The target was a NifU C-terminal domain-containing protein from Planctomycetia, of the NIF system for FeS cluster assembly. Its site combined a largely hydrophobic helical surface with a neighboring strand and several glutamates.

Target sequence, possibly one domain of the protein: MSLKERVEHALRVEIAPALLLDGAGIEVLEVEGGIASVRLSGVCAGCPATIMTVLTSLEDELRKKVPEVEILEAVP

Starting sequence of the 92-residue minibinder: MSLLEVLKRVNENADEYFKKYGSKEEMSKELGKEVGNPEVEGVMVEPDDNGNISSVAIVTKKGEPHAWAIFDPDKLEENLEKIVERFEKRVQ

Modelled complex:
């Protein structure tokens, strides 16, 4: 299983029901150099605080499952 | 001042910065003014429970923020360098 697929799997477990109820989603674009790059959908694109909160909410599961990832990046 | 220097200053003086401003939005705008990169309009920063920077969002003139969560406080300065490098490449 590729590193990207491992990140995708980990994030599927942690996509909170509240995000799913609002139609929010997360797409893994790439994982390189310890940075997992994702695109968020259904989240306010111009809302930096909300975006930051989503990213930090995923930390515990992502670190547990994929310790190679040190940074989670949201690409606009 | 460079974006990296702004982030390092916030990290080194976290208690003062997070108490000085009335809101995250106010702090973000004021930090954006300190950055010499004209594309940057805001630098939003969140601390963890220990006062270490745990996430960053850079607000640009286009209005769509670039955001990162940084997982390991022991590597914080190294990882701040990485996110600044990635941001600057993306806005070139």
């Amino acid at each position: 299983m590729s590193l990207k697929e491992r990140v995708e799997h980990a994030l599927r477990v942690e996509i909170a029901p509240a995000l799913l109820l609002d139609g929010a989603g997360i797409e893994v674009l790439e994982v390189e150099g310890g940075i997992a790059s994702v695109r968020l959908s259904g989240v306010c694109a111009g809302c930096p605080a909300t975006i930051m909160t989503v990213l930090t909410s995923l930390e515990d599961e992502l670190r547990k499952k994929v310790p190679e990832v040190e940074i989670l990046e949201a690409v606009p | 001042m460079s974006l990296l220097e702004v982030l390092k200053r916030v990290n080194e003086n976290a208690d003062e910065y997070f108490k000085k401003y009335g809101s995250k939005e106010e702090m973000s705008k004021e930090l954006g003014k300190e950055v010499g990169n004209p594309e940057v309009e805001g630098v939003m920063v969140e601390p963890d429970d220990n006062g270490n920077i745990s996430s960053v969002a850079i607000v640009t003139k286009k209005g769509e923020p670039h955001a990162w969560a940084i997982f390991d406080p022991d590597k914080l300065e190294e990882n701040l360098e990485k996110i600044v490098e990635r941001f600057e490449k993306r806005v070139q």

All structures and outcomes described here were computed predictions, not experimental measurements.

In the starting model, the binder's third strand paired with the target through backbone hydrogen bonds, from binder Ala67 and Ala69 to target Ala74 and Leu72, respectively. The binder's sheet covered target Pro48 and Met52, while its third helix met target Ile71 and nearby glutamates. Each round mutated the parent sequence, meaning the best design up to that point. Residues below belong to the binder unless assigned to the target.

Round 1 combined His66Tyr, Ala69Thr and Phe71Met. His66 had touched target Pro76, Ala69 had met target Leu55 and Thr56, and Phe71 had nestled among target Glu59, Leu62, Arg63, Val69, Glu70 and Leu72. The variant was predicted to bind as well as the parent sequence, which was retained. Tyr66 added target Val75, Thr69 hydrogen-bonded to target Glu59, and Met71 preserved most of the ring's contacts, suggesting that a flexible hydrophobic side chain could stand in for it.

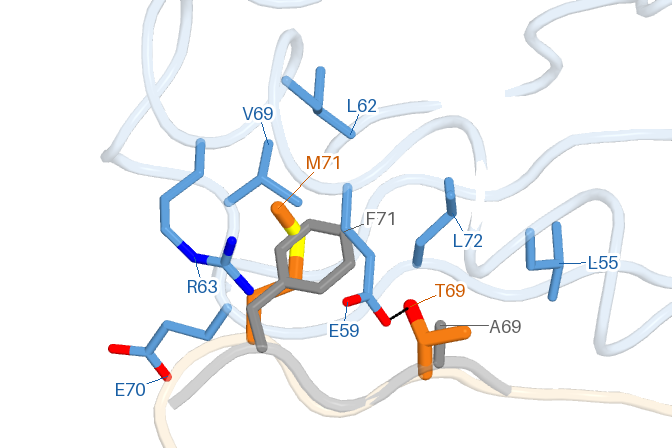
Phe71Met and Ala69Thr are shown near target Leu55, Glu59 and Arg63, with old side chains gray, new ones orange and target residues blue. Throughout, dashed lines are the polar contacts of just the one model drawn; a bond that most other predictions lack is treated as absent in the text.

Round 2 placed Ser54Thr, Ala57Lys and Val59Met in the second strand. Ser54 had only grazed target Thr56, Ala57 had contacted target Pro48 and Met52, and Val59 had shared that proline. The mutations were expected to weaken binding and were discarded. Lys57 retained only target Met52, Thr54 and Met59 had no stable partner, and Pro65 also lost target Pro48. Longer side chains, one of them charged, probably fitted this nonpolar patch poorly, although no single mutation could be blamed.

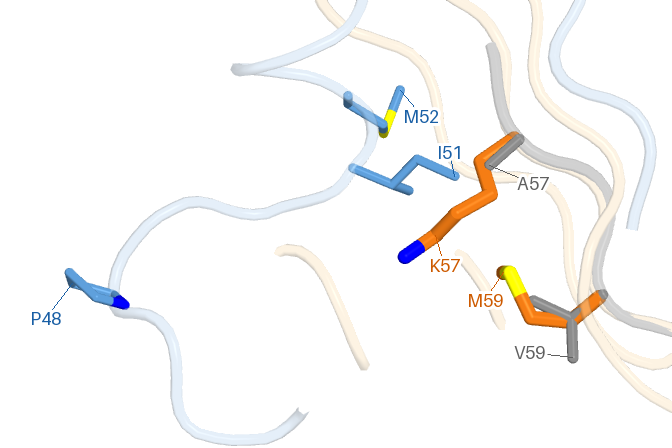
Ala57Lys and Val59Met are shown with target Pro48, Ile51 and Met52.

Round 3 introduced Ala57His, Ala69Val and Arg86Met. Both alanines had faced the target helix, while Arg86, in the third helix, had formed salt bridges with target Glu30 and Glu73 and a hydrogen bond with target Ser37. The prediction was a large loss in affinity, and the set was dropped. Met86 touched target Ile35 and Ile71 but made none of those polar bonds. His57 still met target Pro48 and Met52, but neighboring sheet residues lost contacts. Lost charge pairing and crowding were both plausible causes.

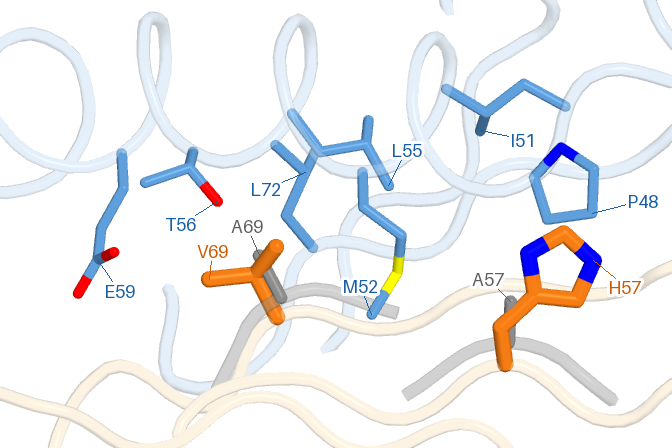
Ala69Val and Ala57His are shown with target Pro48, Met52 and Leu55.

Round 4 tested Asp15Lys in the first helix, where the aspartate had no lasting target contact. In the model, the variant behaved like the parent sequence and was not kept. Lys15 also found no partner, so the charge reversal was probably too remote to matter.

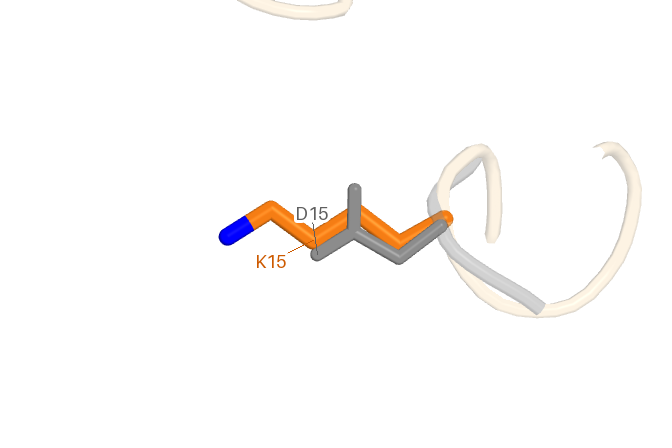
Asp15Lys is shown with no target residue close enough to draw.

Round 5 examined Ala69Val alone, at the third-strand position touching target Leu55 and Thr56. Binding was expected to be no different, and the parent sequence stood. Val69 kept target Leu55 and the backbone bond to target Leu72, although it lost target Thr56. This tolerance suggested that the loss in round 3 involved Ala57His, Arg86Met or both.

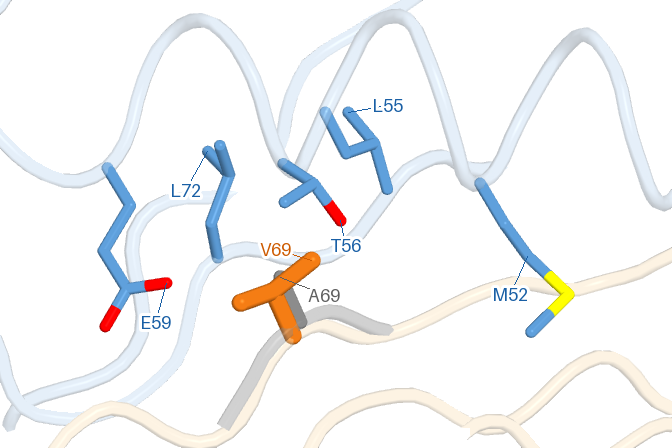
Ala69Val is shown with target Leu55, Thr56 and Leu72.

Round 6 combined His66Trp, Trp68Tyr and Phe71Lys. His66 had rested on target Pro76, Trp68 had contacted target Ile71 and hydrogen-bonded to target Glu73, and Phe71 had lain between the target's helix and strand. Predicted affinity showed no real difference, so none was carried forward. Trp66 added target Val75, and Tyr68 reproduced the tryptophan's interactions. Lys71 touched target Glu59, Asp60 and Arg63 but lost its backbone hydrogen bonds. Gains elsewhere, including a salt bridge from Arg90 to target Glu30, may have compensated.

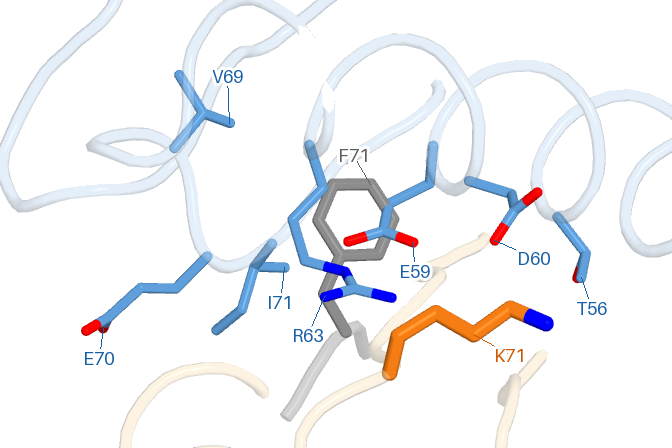
Phe71Lys is shown with target Glu59, Asp60 and Arg63.

Round 7 made Gly42Met in the first strand, at a position without persistent target contact. The variant was modelled as an improved binder and became the parent sequence. Met42 did not engage the target either, and Ala57 lost target Pro48, so the contacts did not explain the gain. Because glycine is a poor strand former, its replacement may have steadied the sheet.

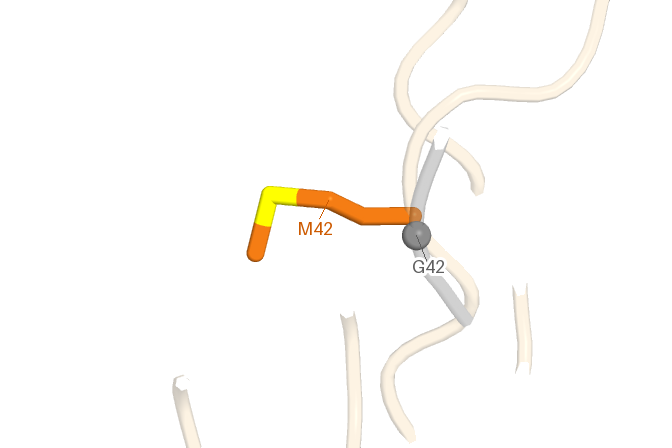
Gly42Met is shown without target residues, none being within drawing range.

Round 8 tested Asn79Leu in the third helix, where the asparagine had leaned on target Ile71. The mutation left predicted binding about the same and was set aside. Leu79 touched target Glu70 and Ile71, but Lys82 lost that isoleucine and Asp72 came near the like-charged target Glu70. These changes may have cancelled out.

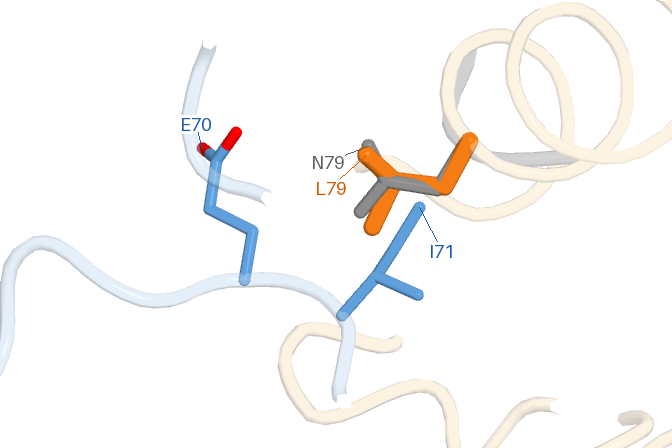
Asn79Leu is shown with target Glu70 and Ile71.

Round 9 brought together Pro65Val, Trp68Tyr and Asn79Leu. Pro65, in the third strand, had touched target Pro48 and Ile51, Trp68 had met target Ile71 and Glu73, and Asn79 had shared that isoleucine. The prediction was a gain in affinity, and all three entered the parent sequence. Val65 additionally reached target Gly46, Tyr68 kept the hydrogen bond to target Glu73, and Leu79 added target Glu70. Arg90 also gained bonds to target Glu30 and Ser37. Valine generally suits a strand better than proline, and the other two mutations had appeared in neutral rounds, but Pro65Val was never isolated and the gain belonged to the set.

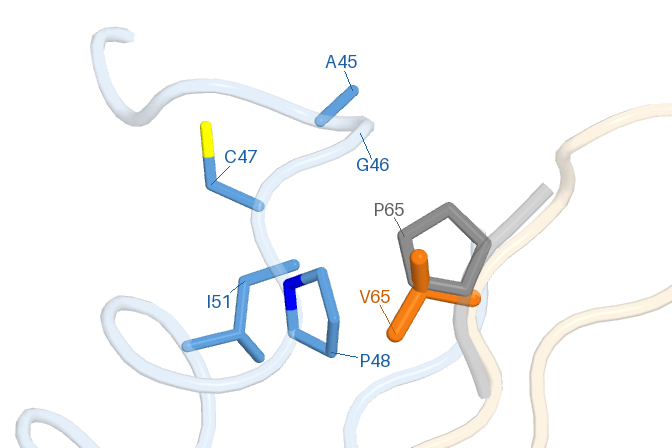
Pro65Val is shown with target Gly46, Pro48 and Ile51.

Round 10 introduced Ser55Ala, His66Tyr and Ala69Val, whose original residues had touched target Met52, Pro76 and Leu55, respectively. The variant was computed to be equivalent to the parent sequence and was not adopted. Each position kept its partner, and Tyr66 added target Val75. Small side chains apparently sufficed at positions 55 and 69.

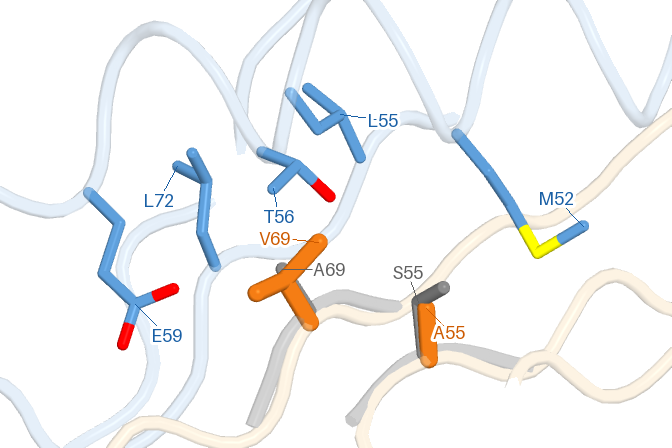
Ala69Val and Ser55Ala are shown with target Met52, Leu55 and Leu72.

Round 11 tested Lys75Arg at a loop residue that had formed a salt bridge with target Glu70. No change in binding was expected from the model, and lysine stayed. Arg75 made the same bridge, suggesting that either positive side chain served.

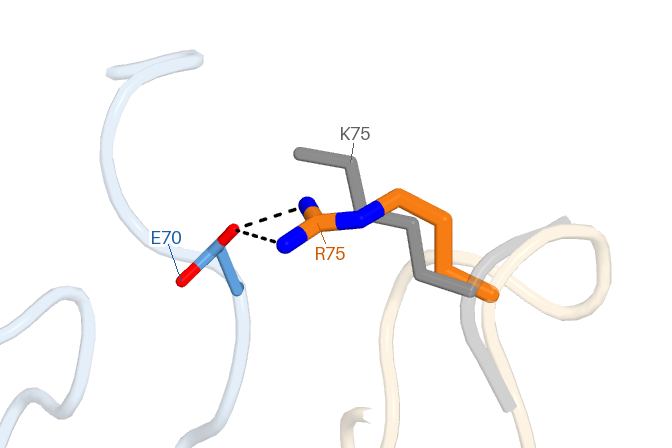
Lys75Arg is shown with target Glu70.

Round 12 combined Ser55Ala, Phe71Met and Lys75Arg. Ser55 had contacted target Met52, Phe71 had occupied the cleft around target Leu62, and Lys75 had paired with target Glu70. Computed affinity hardly differed, leaving the parent sequence in place. Ala55 and Arg75 kept those partners, while Met71 exchanged target Leu72 for target Ile71. The substitutions probably preserved the relevant chemistry.

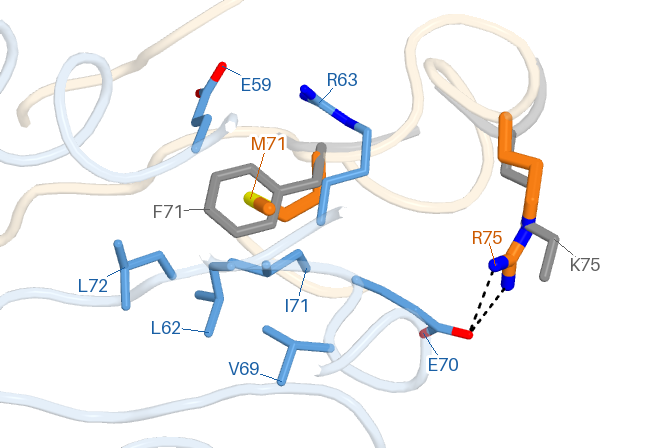
Phe71Met and Lys75Arg are shown with target Leu62, Glu70 and Ile71.

Round 13 made Ile70Tyr in the third strand, where the isoleucine had only brushed target Glu59 and Glu70. The variant was predicted to be a compromised binder and was rejected. Tyr70 remained marginal to the interface, now also skimming target Ile71, and Glu78 approached the like-charged target Glu70. The contacts gave no clear explanation, but the bulkier ring may have disturbed the binder's own packing.

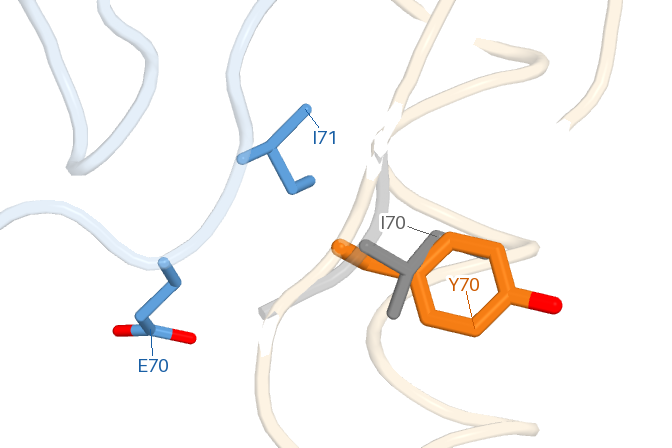
Ile70Tyr is shown with target Glu70 and Ile71.

Round 14 grouped Ser55Ala, His66Tyr and Phe71Met, at positions that had met the target's Met52, Pro76 and Leu62 cleft, respectively. Together they were expected to leave binding unchanged, and they were not retained. Ala55 kept its partner, Tyr66 added target Val75, and Met71 preserved the backbone bonds. Glu78 again neared target Glu70, so that repulsion alone was unlikely to explain round 13.

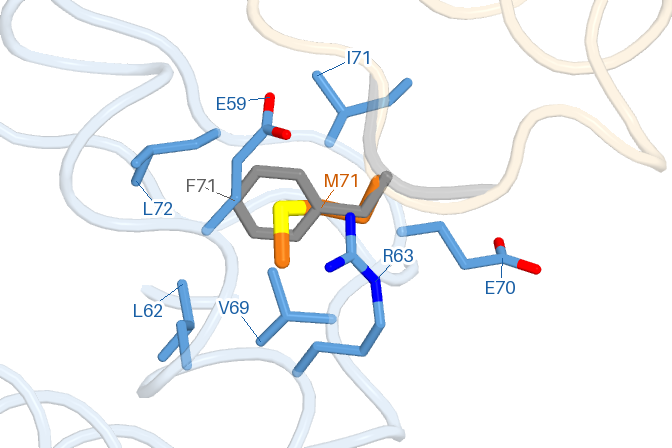
Phe71Met is shown with target Glu59, Leu62, Arg63 and Val69.

Round 15 isolated His66Tyr, where the histidine had lain against target Pro76. The model indicated no real difference in affinity, and histidine remained. Tyr66 covered both target Val75 and Pro76, so extra contact at the end of the target chain seemed to contribute little.

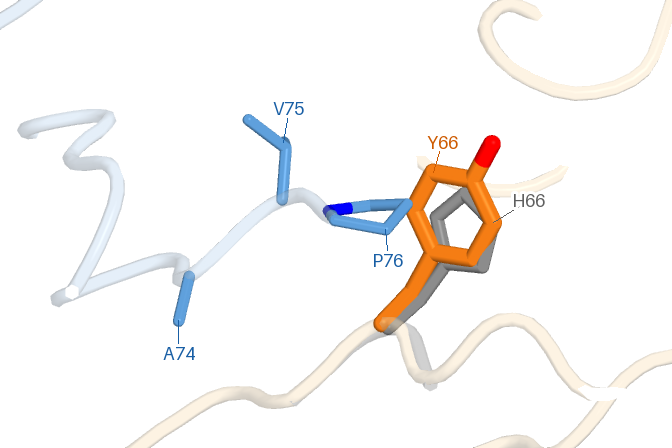
His66Tyr is shown with target Ala74, Val75 and Pro76.

Round 16 tested Asp49Lys at a loop position lacking a regular target partner. The variant matched the parent sequence in predicted binding and was not kept. Lys49 formed no stable contact, and was presumably too far from the target's glutamates to benefit from their charge.

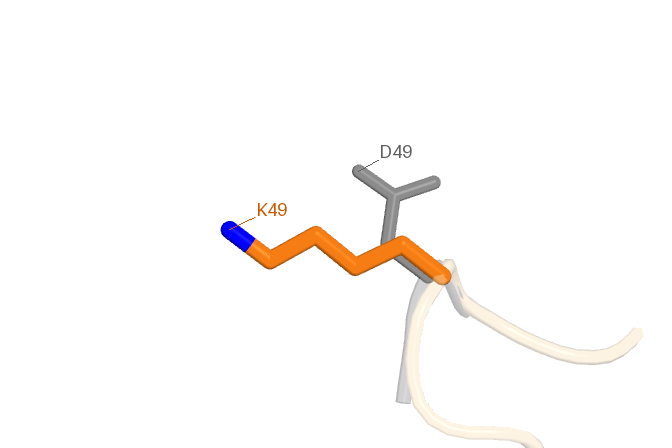
Asp49Lys is shown with no target residue near enough to include.

The best design was that of round 9, carrying Gly42Met, Pro65Val, Trp68Tyr and Asn79Leu. It was predicted to bind far better than the starting design, and its interface was modelled with confidence.

Final sequence: MSLLEVLKRVNENADEYFKKYGSKEEMSKELGKEVGNPEVEMVMVEPDDNGNISSVAIVTKKGEVHAYAIFDPDKLEELLEKIVERFEKRVQ

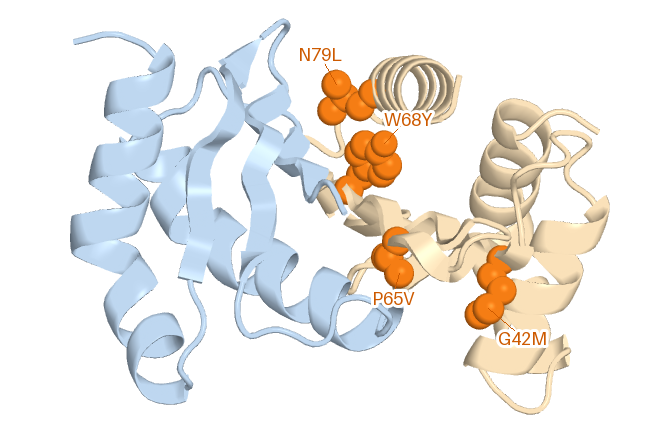
The whole final complex is shown with the target pale blue, the binder pale orange and side chains that differ from the start as orange spheres.

Overall, the predictions favored a binder that paired with the target strand through the backbone of Ala67 and Ala69 and covered the target's Pro48 and Met52 patch with nonpolar Met44, Ala57, Val59 and Val65. Tyr68, Leu79 and Ile83 surrounded target Ile71, with an aromatic hydrogen-bond donor suiting position 68. Position 71 accepted phenylalanine or methionine, and even lysine in one combination. Positive side chains at 75, 82, 86 and 90 matched target Glu30, Glu32, Glu70 and Glu73, and methionine was preferred to glycine at 42, outside the interface. Larger rings at 66 and remote charge reversals brought no predicted benefit. The changes to avoid were tyrosine at 70 and the combinations that put a bulky polar residue at 57 while lengthening Val59 or removing the charge of Arg86.